Scientist: The target is an SRPBCC domain-containing protein from a Bacteroidota bacterium: MPTIEQTYEMNATPEEVFEALVNADIIQDWSNDEAKMGSEVGAAFSLWGGQMFGTNLEVVKNKKLVQEWCYDQWEKPSKVTFTIKTKGKKTIVDLLHEEVPEKSVNSISDGWDAYYLGAIKKMFEEKK

The starting minibinder is: DEPDEAMLRRLKGRLRGAEWLLAILDDDGDENDEAYQALQAYIRYLRREIRRYERRIRRERRRQ

Folding the sequences together gives this model.
């Protein structure tokens, strides 16, 4: 099964980036839809009205978030890792999305930029 | 007005998530899947509602 790797440079602090990943109110700002999310290991999350959902597997505040991602009709969940680190005044977010169905890899990869991490990046650029 | 514009933003957000999921599911190739068909119907509904609110907002702006 293929792996997606993407890197985003964010004009924000690691704390602001982490909050954009786990704070439901901030998620609703950049996703424009209802979200359920938290920062506890084992917490269930739900995005875009439950169209995407899963569970937090590992949480290191301001540094790392690992999630199990589910789609209603998929037989197997996939694994998503966000790694947050600094580069000068900017924050770098590395996305690792593992166990991605080969058929869907391009659609999933494009969506991360169009609707998720790209949307978060745009949010931070517009707030400046 | 702000309520109609807020609703339009929510509808567009929901549509974006649904479109991402549909693209993912479409690659899996089971067009007879009940969830796939329900998602398609939901997307058609969202597009109709978006057009409805866009027309409503345009009419109100012409009156002002």
């Amino acid at each position: 099964m293929p792996t997606i790797e993407q890197t985003y440079e964010m004009n924000a602090t690691p704390e602001e980036v982490f909050e954009a990943l786990v704070n439901a109110d901030i998620i609703q700002d950049w996703s424009n839809d209802e979200a359920k999310m938290g920062s506890e290991v084992g917490a269930a999350f739900s995005l875009w009205g439950g169209q995407m959902f899963g569970t937090n597997l590992e949480v290191v505040k301001n540094k790392k978030l690992v999630q199990e991602w589910c789609y209603d009709q998929w037989e197997k969940p996939s694994k998503v890792t966000f790694t947050i680190k600094t580069k000068g005044k900017k924050t770098i977010v590395d996305l690792l999305h593992e166990e991605v169905p080969e058929k869907s890899v391009n659609s999933i990869s494009d969506g991360w930029d169009a609707y998720y991490l790209g949307a978060i990046k745009k949010m931070f650029e517009e707030k400046k | 007005d702000e309520p109609d514009e807020a609703m339009l933003r929510r509808l567009k957000g929901r549509l974006r998530g649904a479109e991402w999921l549909l693209a993912i599911l479409d690659d899996d190739g089971d067009e007879n899947d009940e969830a796939y068909q329900a998602l398609q119907a939901y997307i058609r509904y969202l597009r109709r509602e978006i057009r409805r609110y866009e027309r409503r907002i345009r009419r109100e702006r012409r009156r002002q």

Where do they meet?

Colleague: The binder's first helix lays Trp20 against target Trp48, Met52, Ile108, Gly111, Trp112 and Tyr115, a largely hydrophobic patch. On either side, binder Arg14 pairs with target Asp33, and binder Asp27 and Asp28 hydrogen-bond to target Ser107 and Ser104. All structures and outcomes here come from computation, not measurement.

Scientist: Suppose the first round swaps binder leucine 21 to methionine, isoleucine 24 to leucine, aspartate 33 to valine and tyrosine 42 to histidine. What happens to binding?

Colleague: It probably weakens, and no reliable pose emerges. Binder Leu21 and Ile24 originally rest against target Tyr71, so reshaping them may spoil that fit.

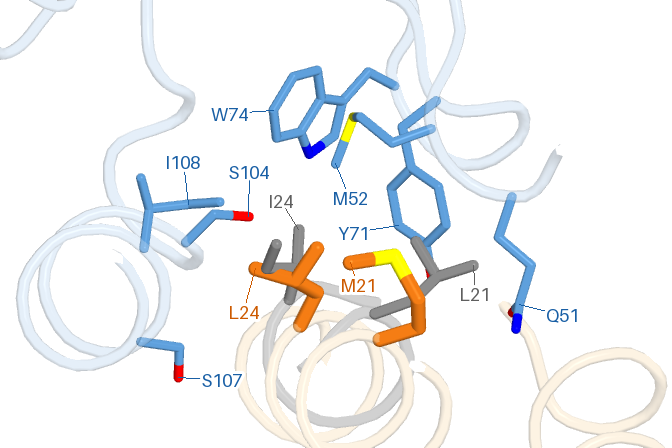
Isoleucine 24 to leucine and leucine 21 to methionine near target Gln51, Tyr71 and Ile108, with old side chains gray, new ones orange and target residues blue. Throughout, dashed lines are the polar contacts of just the one model drawn; only those that persist from model to model count as bonds in the text.

Scientist: How would arginine 9 to lysine, arginine 14 to lysine, glycine 17 to lysine and aspartate 27 to asparagine change engagement?

Colleague: Predicted engagement weakens, again without a dependable pose. Binder Gly17 lies close to target Trp48, Gln51 and Met52, where lysine may not fit, though the other swaps could also matter.

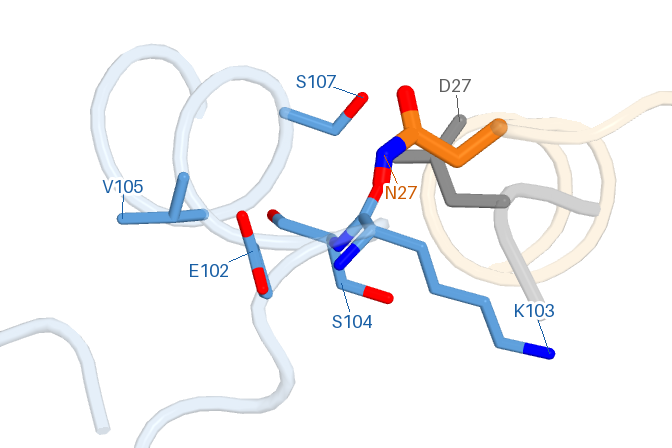
Aspartate 27 to asparagine near target Lys103, Ser104 and Ser107.

Scientist: Would alanine 18 to threonine with aspartate 28 to leucine hurt the grip?

Colleague: No, it should improve greatly, making this the best design so far. Where alanine only grazes target Gln51, threonine packs and hydrogen-bonds, as its methyl and hydroxyl allow. Binder Leu28 trades the bond to target Ser104 for nonpolar contact with Pro101. Either swap could account for the gain.

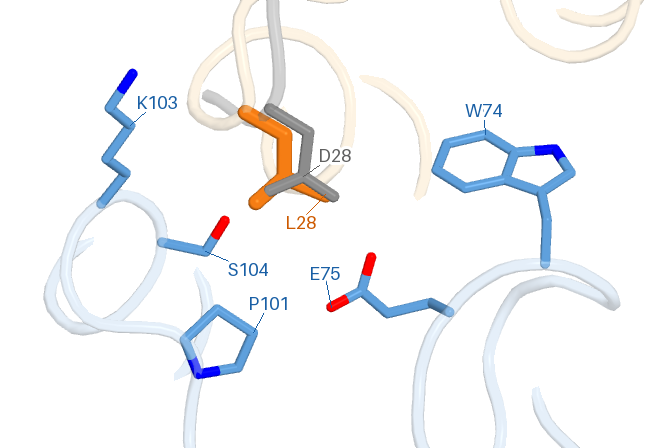
Aspartate 28 to leucine near target Pro101, Lys103 and Ser104.

Scientist: Is arginine 16 to tyrosine, with leucine 28 to aspartate, bad news?

Colleague: Yes, the prediction is worse. Tyrosine still touches target Tyr115 but lacks arginine's bond to the target Ala114 backbone. Binder Asp28 gains a salt bridge to target Lys103, apparently too little to offset losses that include packing on Pro101, Trp48 and Gln51.

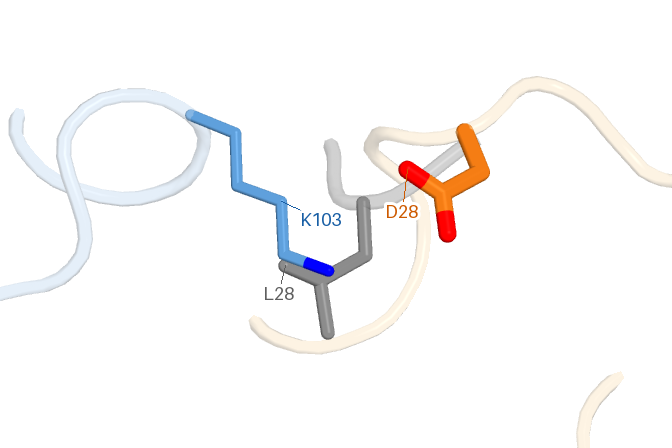
Leucine 28 to aspartate near target Lys103, with the old binder laid onto the new pose.

Scientist: If arginine 10 to glutamate and leucine 39 to valine were the only differences, would binding stay the same?

Colleague: No, it would likely decrease. Binder Arg10 forms a salt bridge with target Glu34, and glutamate puts a like charge there, suggesting repulsion. Valine also loses a faint contact with target Gln51.

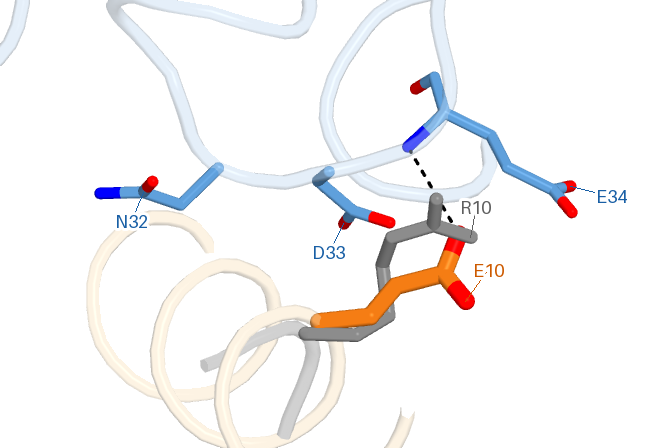
Arginine 10 to glutamate beside target Asp33 and Glu34.

Scientist: Will the target be held less tightly after aspartate 33 to serine and tyrosine 42 to methionine?

Colleague: Yes, less tightly in the model. The binder's loop loses Asp33's contact with target Trp74, and neither Met42 nor Thr18 packs on target Gln51.

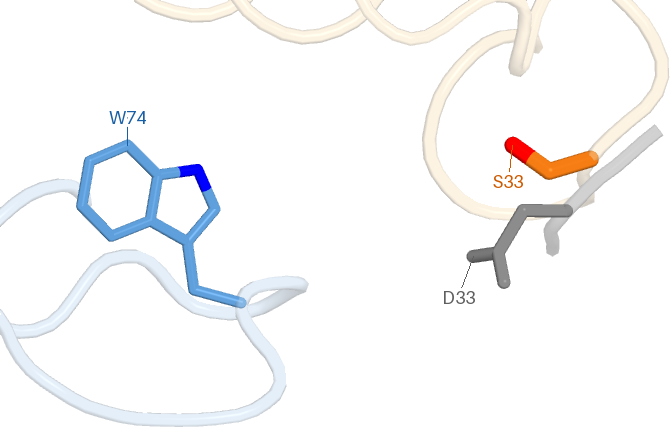
Aspartate 33 to serine near target Trp74.

Scientist: Suppose we introduce arginine 16 to phenylalanine, tryptophan 20 to phenylalanine, leucine 25 to alanine and leucine 39 to phenylalanine. What then?

Colleague: Binding probably weakens sharply, with no trustworthy pose. Binder Trp20 is my main suspect: phenylalanine covers less of the hydrophobic patch and has no ring NH to bond with the target Ser107 backbone.

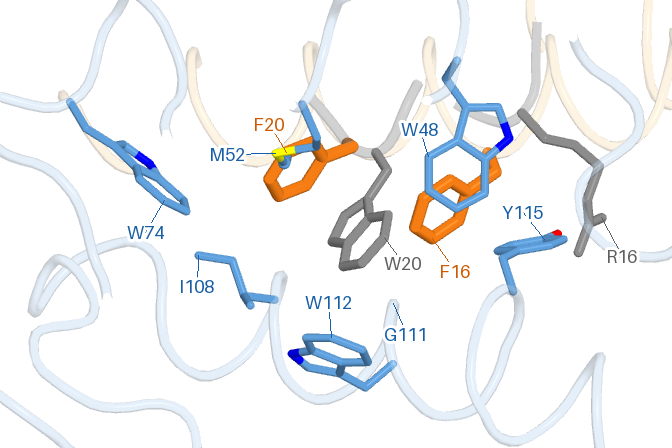
Tryptophan 20 and arginine 16, each to phenylalanine, near target Trp48, Trp112 and Tyr115.

Scientist: How would glycine 13 to tyrosine, arginine 14 to isoleucine, arginine 16 to phenylalanine and alanine 35 to aspartate affect engagement?

Colleague: Computed engagement falls steeply, and the pose is uncertain. Tyrosine may crowd target Trp48 where glycine fits, and isoleucine cannot keep the salt bridge to target Asp33.

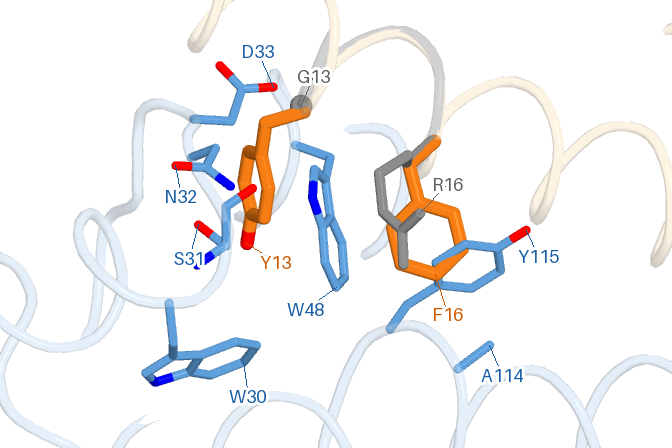
Glycine 13 to tyrosine and arginine 16 to phenylalanine near target Trp48 and Tyr115, laid onto the earlier pose.

Scientist: Would arginine 16 to asparagine, aspartate 33 to serine, tyrosine 42 to lysine and tyrosine 53 to tryptophan hurt the grip?

Colleague: No, it should hold about steady, so the best design so far stays. Binder Lys42 gains a hydrogen bond to target Gln51, perhaps offsetting lost packing there and lost contacts with target Ala114 and Trp74.

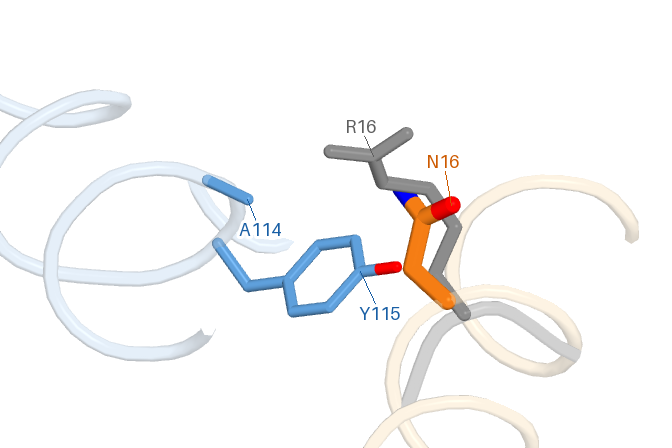
Arginine 16 to asparagine near target Ala114 and Tyr115.

Scientist: Is methionine 7 to arginine, with arginine 16 to asparagine, bad news?

Colleague: No, predicted binding improves, and both carry forward. Binder Asn16 keeps contact with target Tyr115 but drops the Ala114 bond, while Arg7 makes no steady contact. Binder Arg9 now packs on target Asn32, but binder Arg10 leaves target Asp33, so the contacts offer no clear explanation.

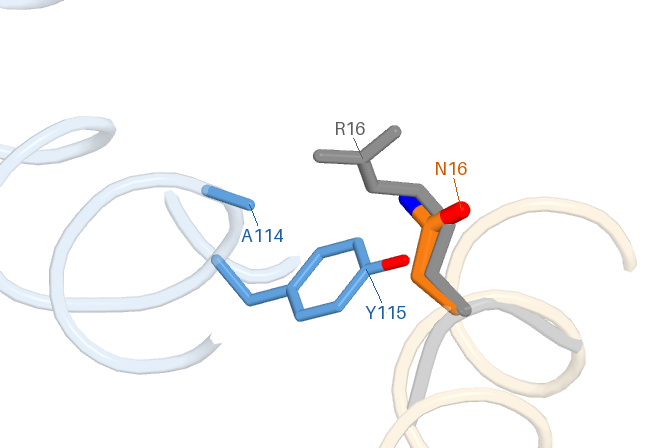
Arginine 16 to asparagine beside target Ala114 and Tyr115.

Scientist: With glutamate 19 to leucine, leucine 39 to threonine, glutamine 40 to alanine and arginine 62 to alanine, would binding stay the same?

Colleague: No, it is expected to increase, and this becomes the best design so far. None of these residues gains a contact, and binder Thr18 loses a backbone bond to target Gln51. The benefit may be indirect, since binder Arg9 now hydrogen-bonds to target Asn32 and the Asp29 backbone.

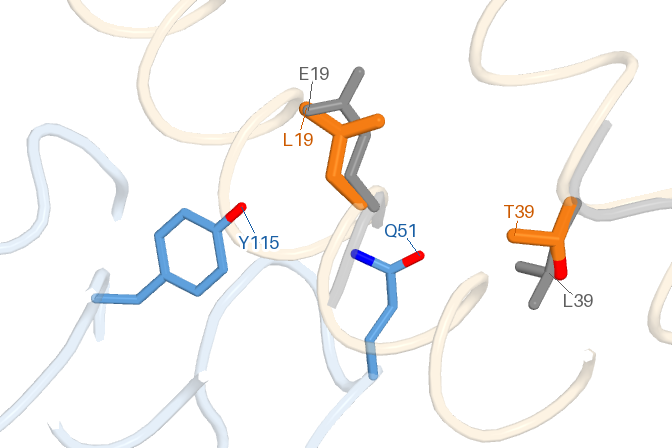
Glutamate 19 to leucine and leucine 39 to threonine, with target Tyr115 and Gln51.

Scientist: Will binding be looser after arginine 9 to tyrosine, leucine 19 to tyrosine, isoleucine 24 to methionine and leucine 28 to phenylalanine?

Colleague: Yes, it is predicted to loosen. Methionine reaches further, to target Met52 and Trp69, but binder Trp20 shifts, and both it and Asp27 lose their bonds to target Ser107. Tyrosine 9 misses the target Asp29 backbone. The extra packing apparently does not compensate.

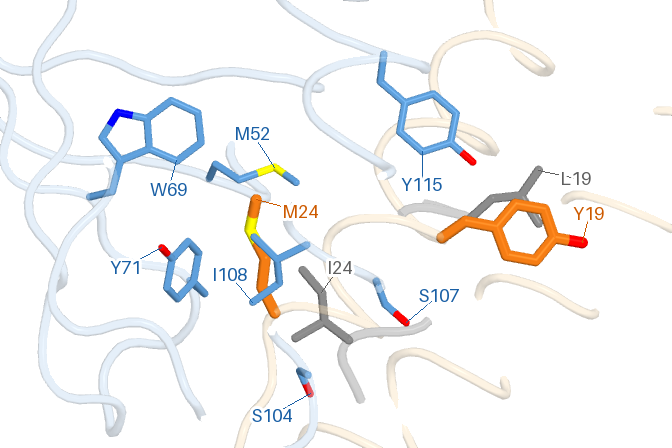
Isoleucine 24 to methionine and leucine 19 to tyrosine near target Met52, Trp69 and Tyr115.

Scientist: Suppose the next round brings proline 3 to alanine, asparagine 16 to aspartate, leucine 21 to isoleucine and leucine 28 to glutamate. What happens?

Colleague: Probably little change, and they are not kept. Binder Asp16 still touches target Tyr115, Ile21 adds packing on target Met52 and Tyr71, and Glu28 bonds to target Ser104. The contacts don't explain why nothing is gained.

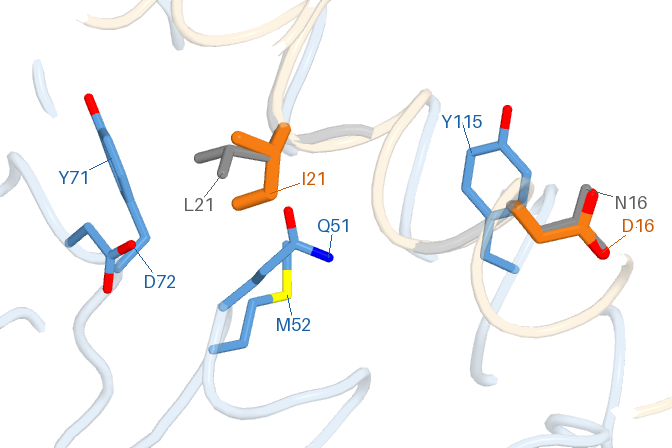
Leucine 21 to isoleucine and asparagine 16 to aspartate near target Met52, Tyr71 and Tyr115.

Scientist: How would arginine 9 to histidine, leucine 25 to glutamine, aspartate 27 to histidine and alanine 35 to glutamine change engagement?

Colleague: Modelled engagement weakens. The shorter His9 loses arginine's hydrogen bonds, Gln25 only brushes target Gln73, and His27 bonds to target Ser104 instead of Ser107. Binder Arg10's salt bridge to target Glu34 also disappears.

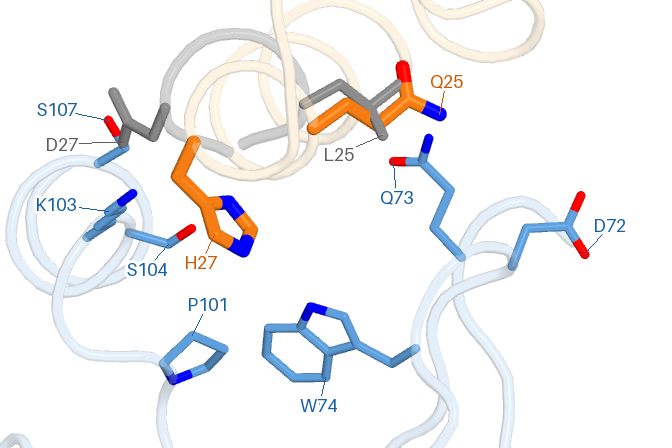
Aspartate 27 to histidine and leucine 25 to glutamine near target Gln73, Ser104 and Ser107.

Scientist: Would glutamate 2 to alanine and aspartate 30 to proline hurt the grip?

Colleague: No, it should hold about steady. Both sit in binder loops with no lasting target contact before or after, and neither is kept.

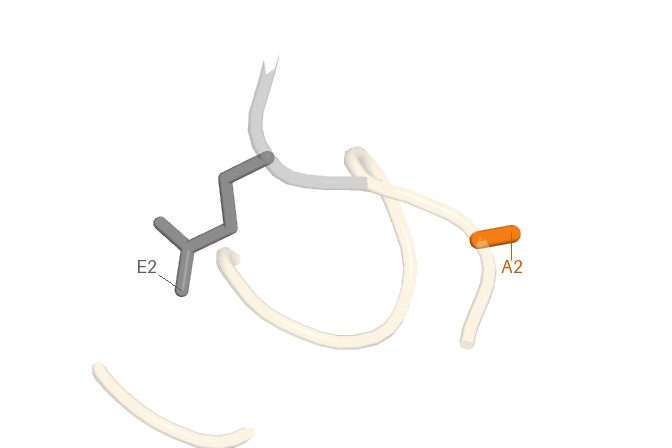
Glutamate 2 to alanine, with the old binder laid onto the new pose and no target residue close enough to draw.

Scientist: Is it bad news to swap glycine 13 to alanine, leucine 19 to valine, tryptophan 20 to arginine and leucine 21 to phenylalanine?

Colleague: Yes, the prediction is far worse, with no convincing pose. Arginine would put a charge in the hydrophobic patch, a likely cause. Alanine might also disturb binder Gly13's backbone bond to target Trp48.

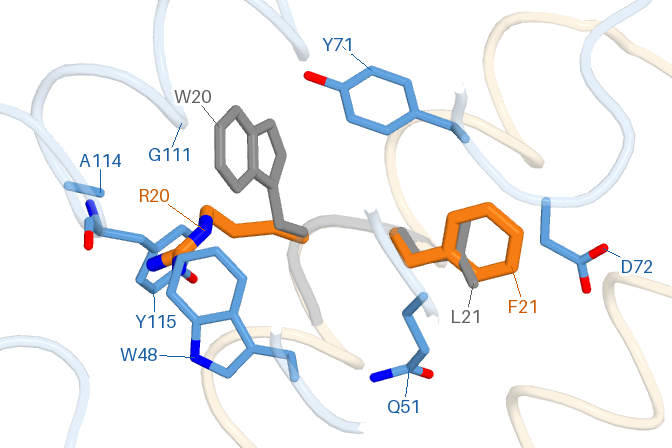
Tryptophan 20 to arginine and leucine 21 to phenylalanine near target Trp48, Tyr71 and Tyr115, laid onto the earlier pose.

Scientist: With only glycine 29 to glutamine and glutamate 34 to proline, would binding stay the same?

Colleague: No, it would likely decrease. Neither position steadily touches the target, yet binder Ala35 leaves target Gln73 and binder Arg9 loses its bond to target Asp29. Altered flexibility around the turn between the helices may be responsible.

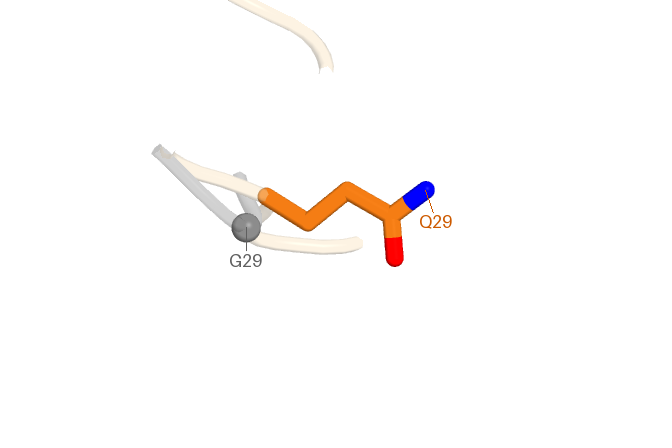
Glycine 29 to glutamine, with no target residue close enough to draw.

Scientist: Which design is best overall?

Colleague: The one from round eleven, which also carries the swaps from rounds three and ten. Its interface is confidently modelled, and it is predicted to bind far better than the start: DEPDEARLRRLKGRLNGTLWLLAILDDLGDENDEAYQATAAYIRYLRREIRRYERRIRRERARQ

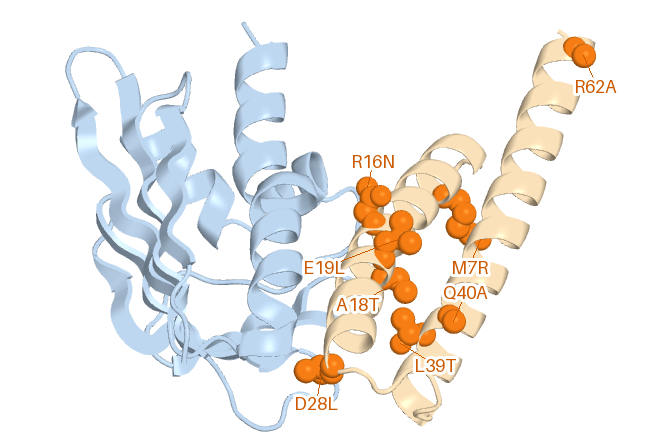
The final complex, with the target pale blue, the binder pale orange and side chains that differ from the start as orange spheres.

Scientist: So what does this target want from a binder?

Colleague: The predictions favor tryptophan at binder position 20, covering the hydrophobic patch and bonding to the target Ser107 backbone. They favor binder arginines at 9, 10 and 14, facing target Asn32, Glu34 and Asp33, and glycines at 13 and 17, where room seems scarce. Binder Thr18 and Leu21 suit target Gln51, and binder Asp27 bonds to target Ser107. Nonpolar binder Ile24 meets target Tyr71 and Ile108, while binder Leu25 and Ala35 meet target Gln73. A small polar residue serves at binder position 16, beside target Tyr115.

They disfavor replacing binder Trp20, adding bulk at those glycines, putting an aromatic ring at 16, placing negative charge near target Glu34, and altering binder Gly29 and Glu34 together. Because every round combines swaps, each single-position preference remains an inference.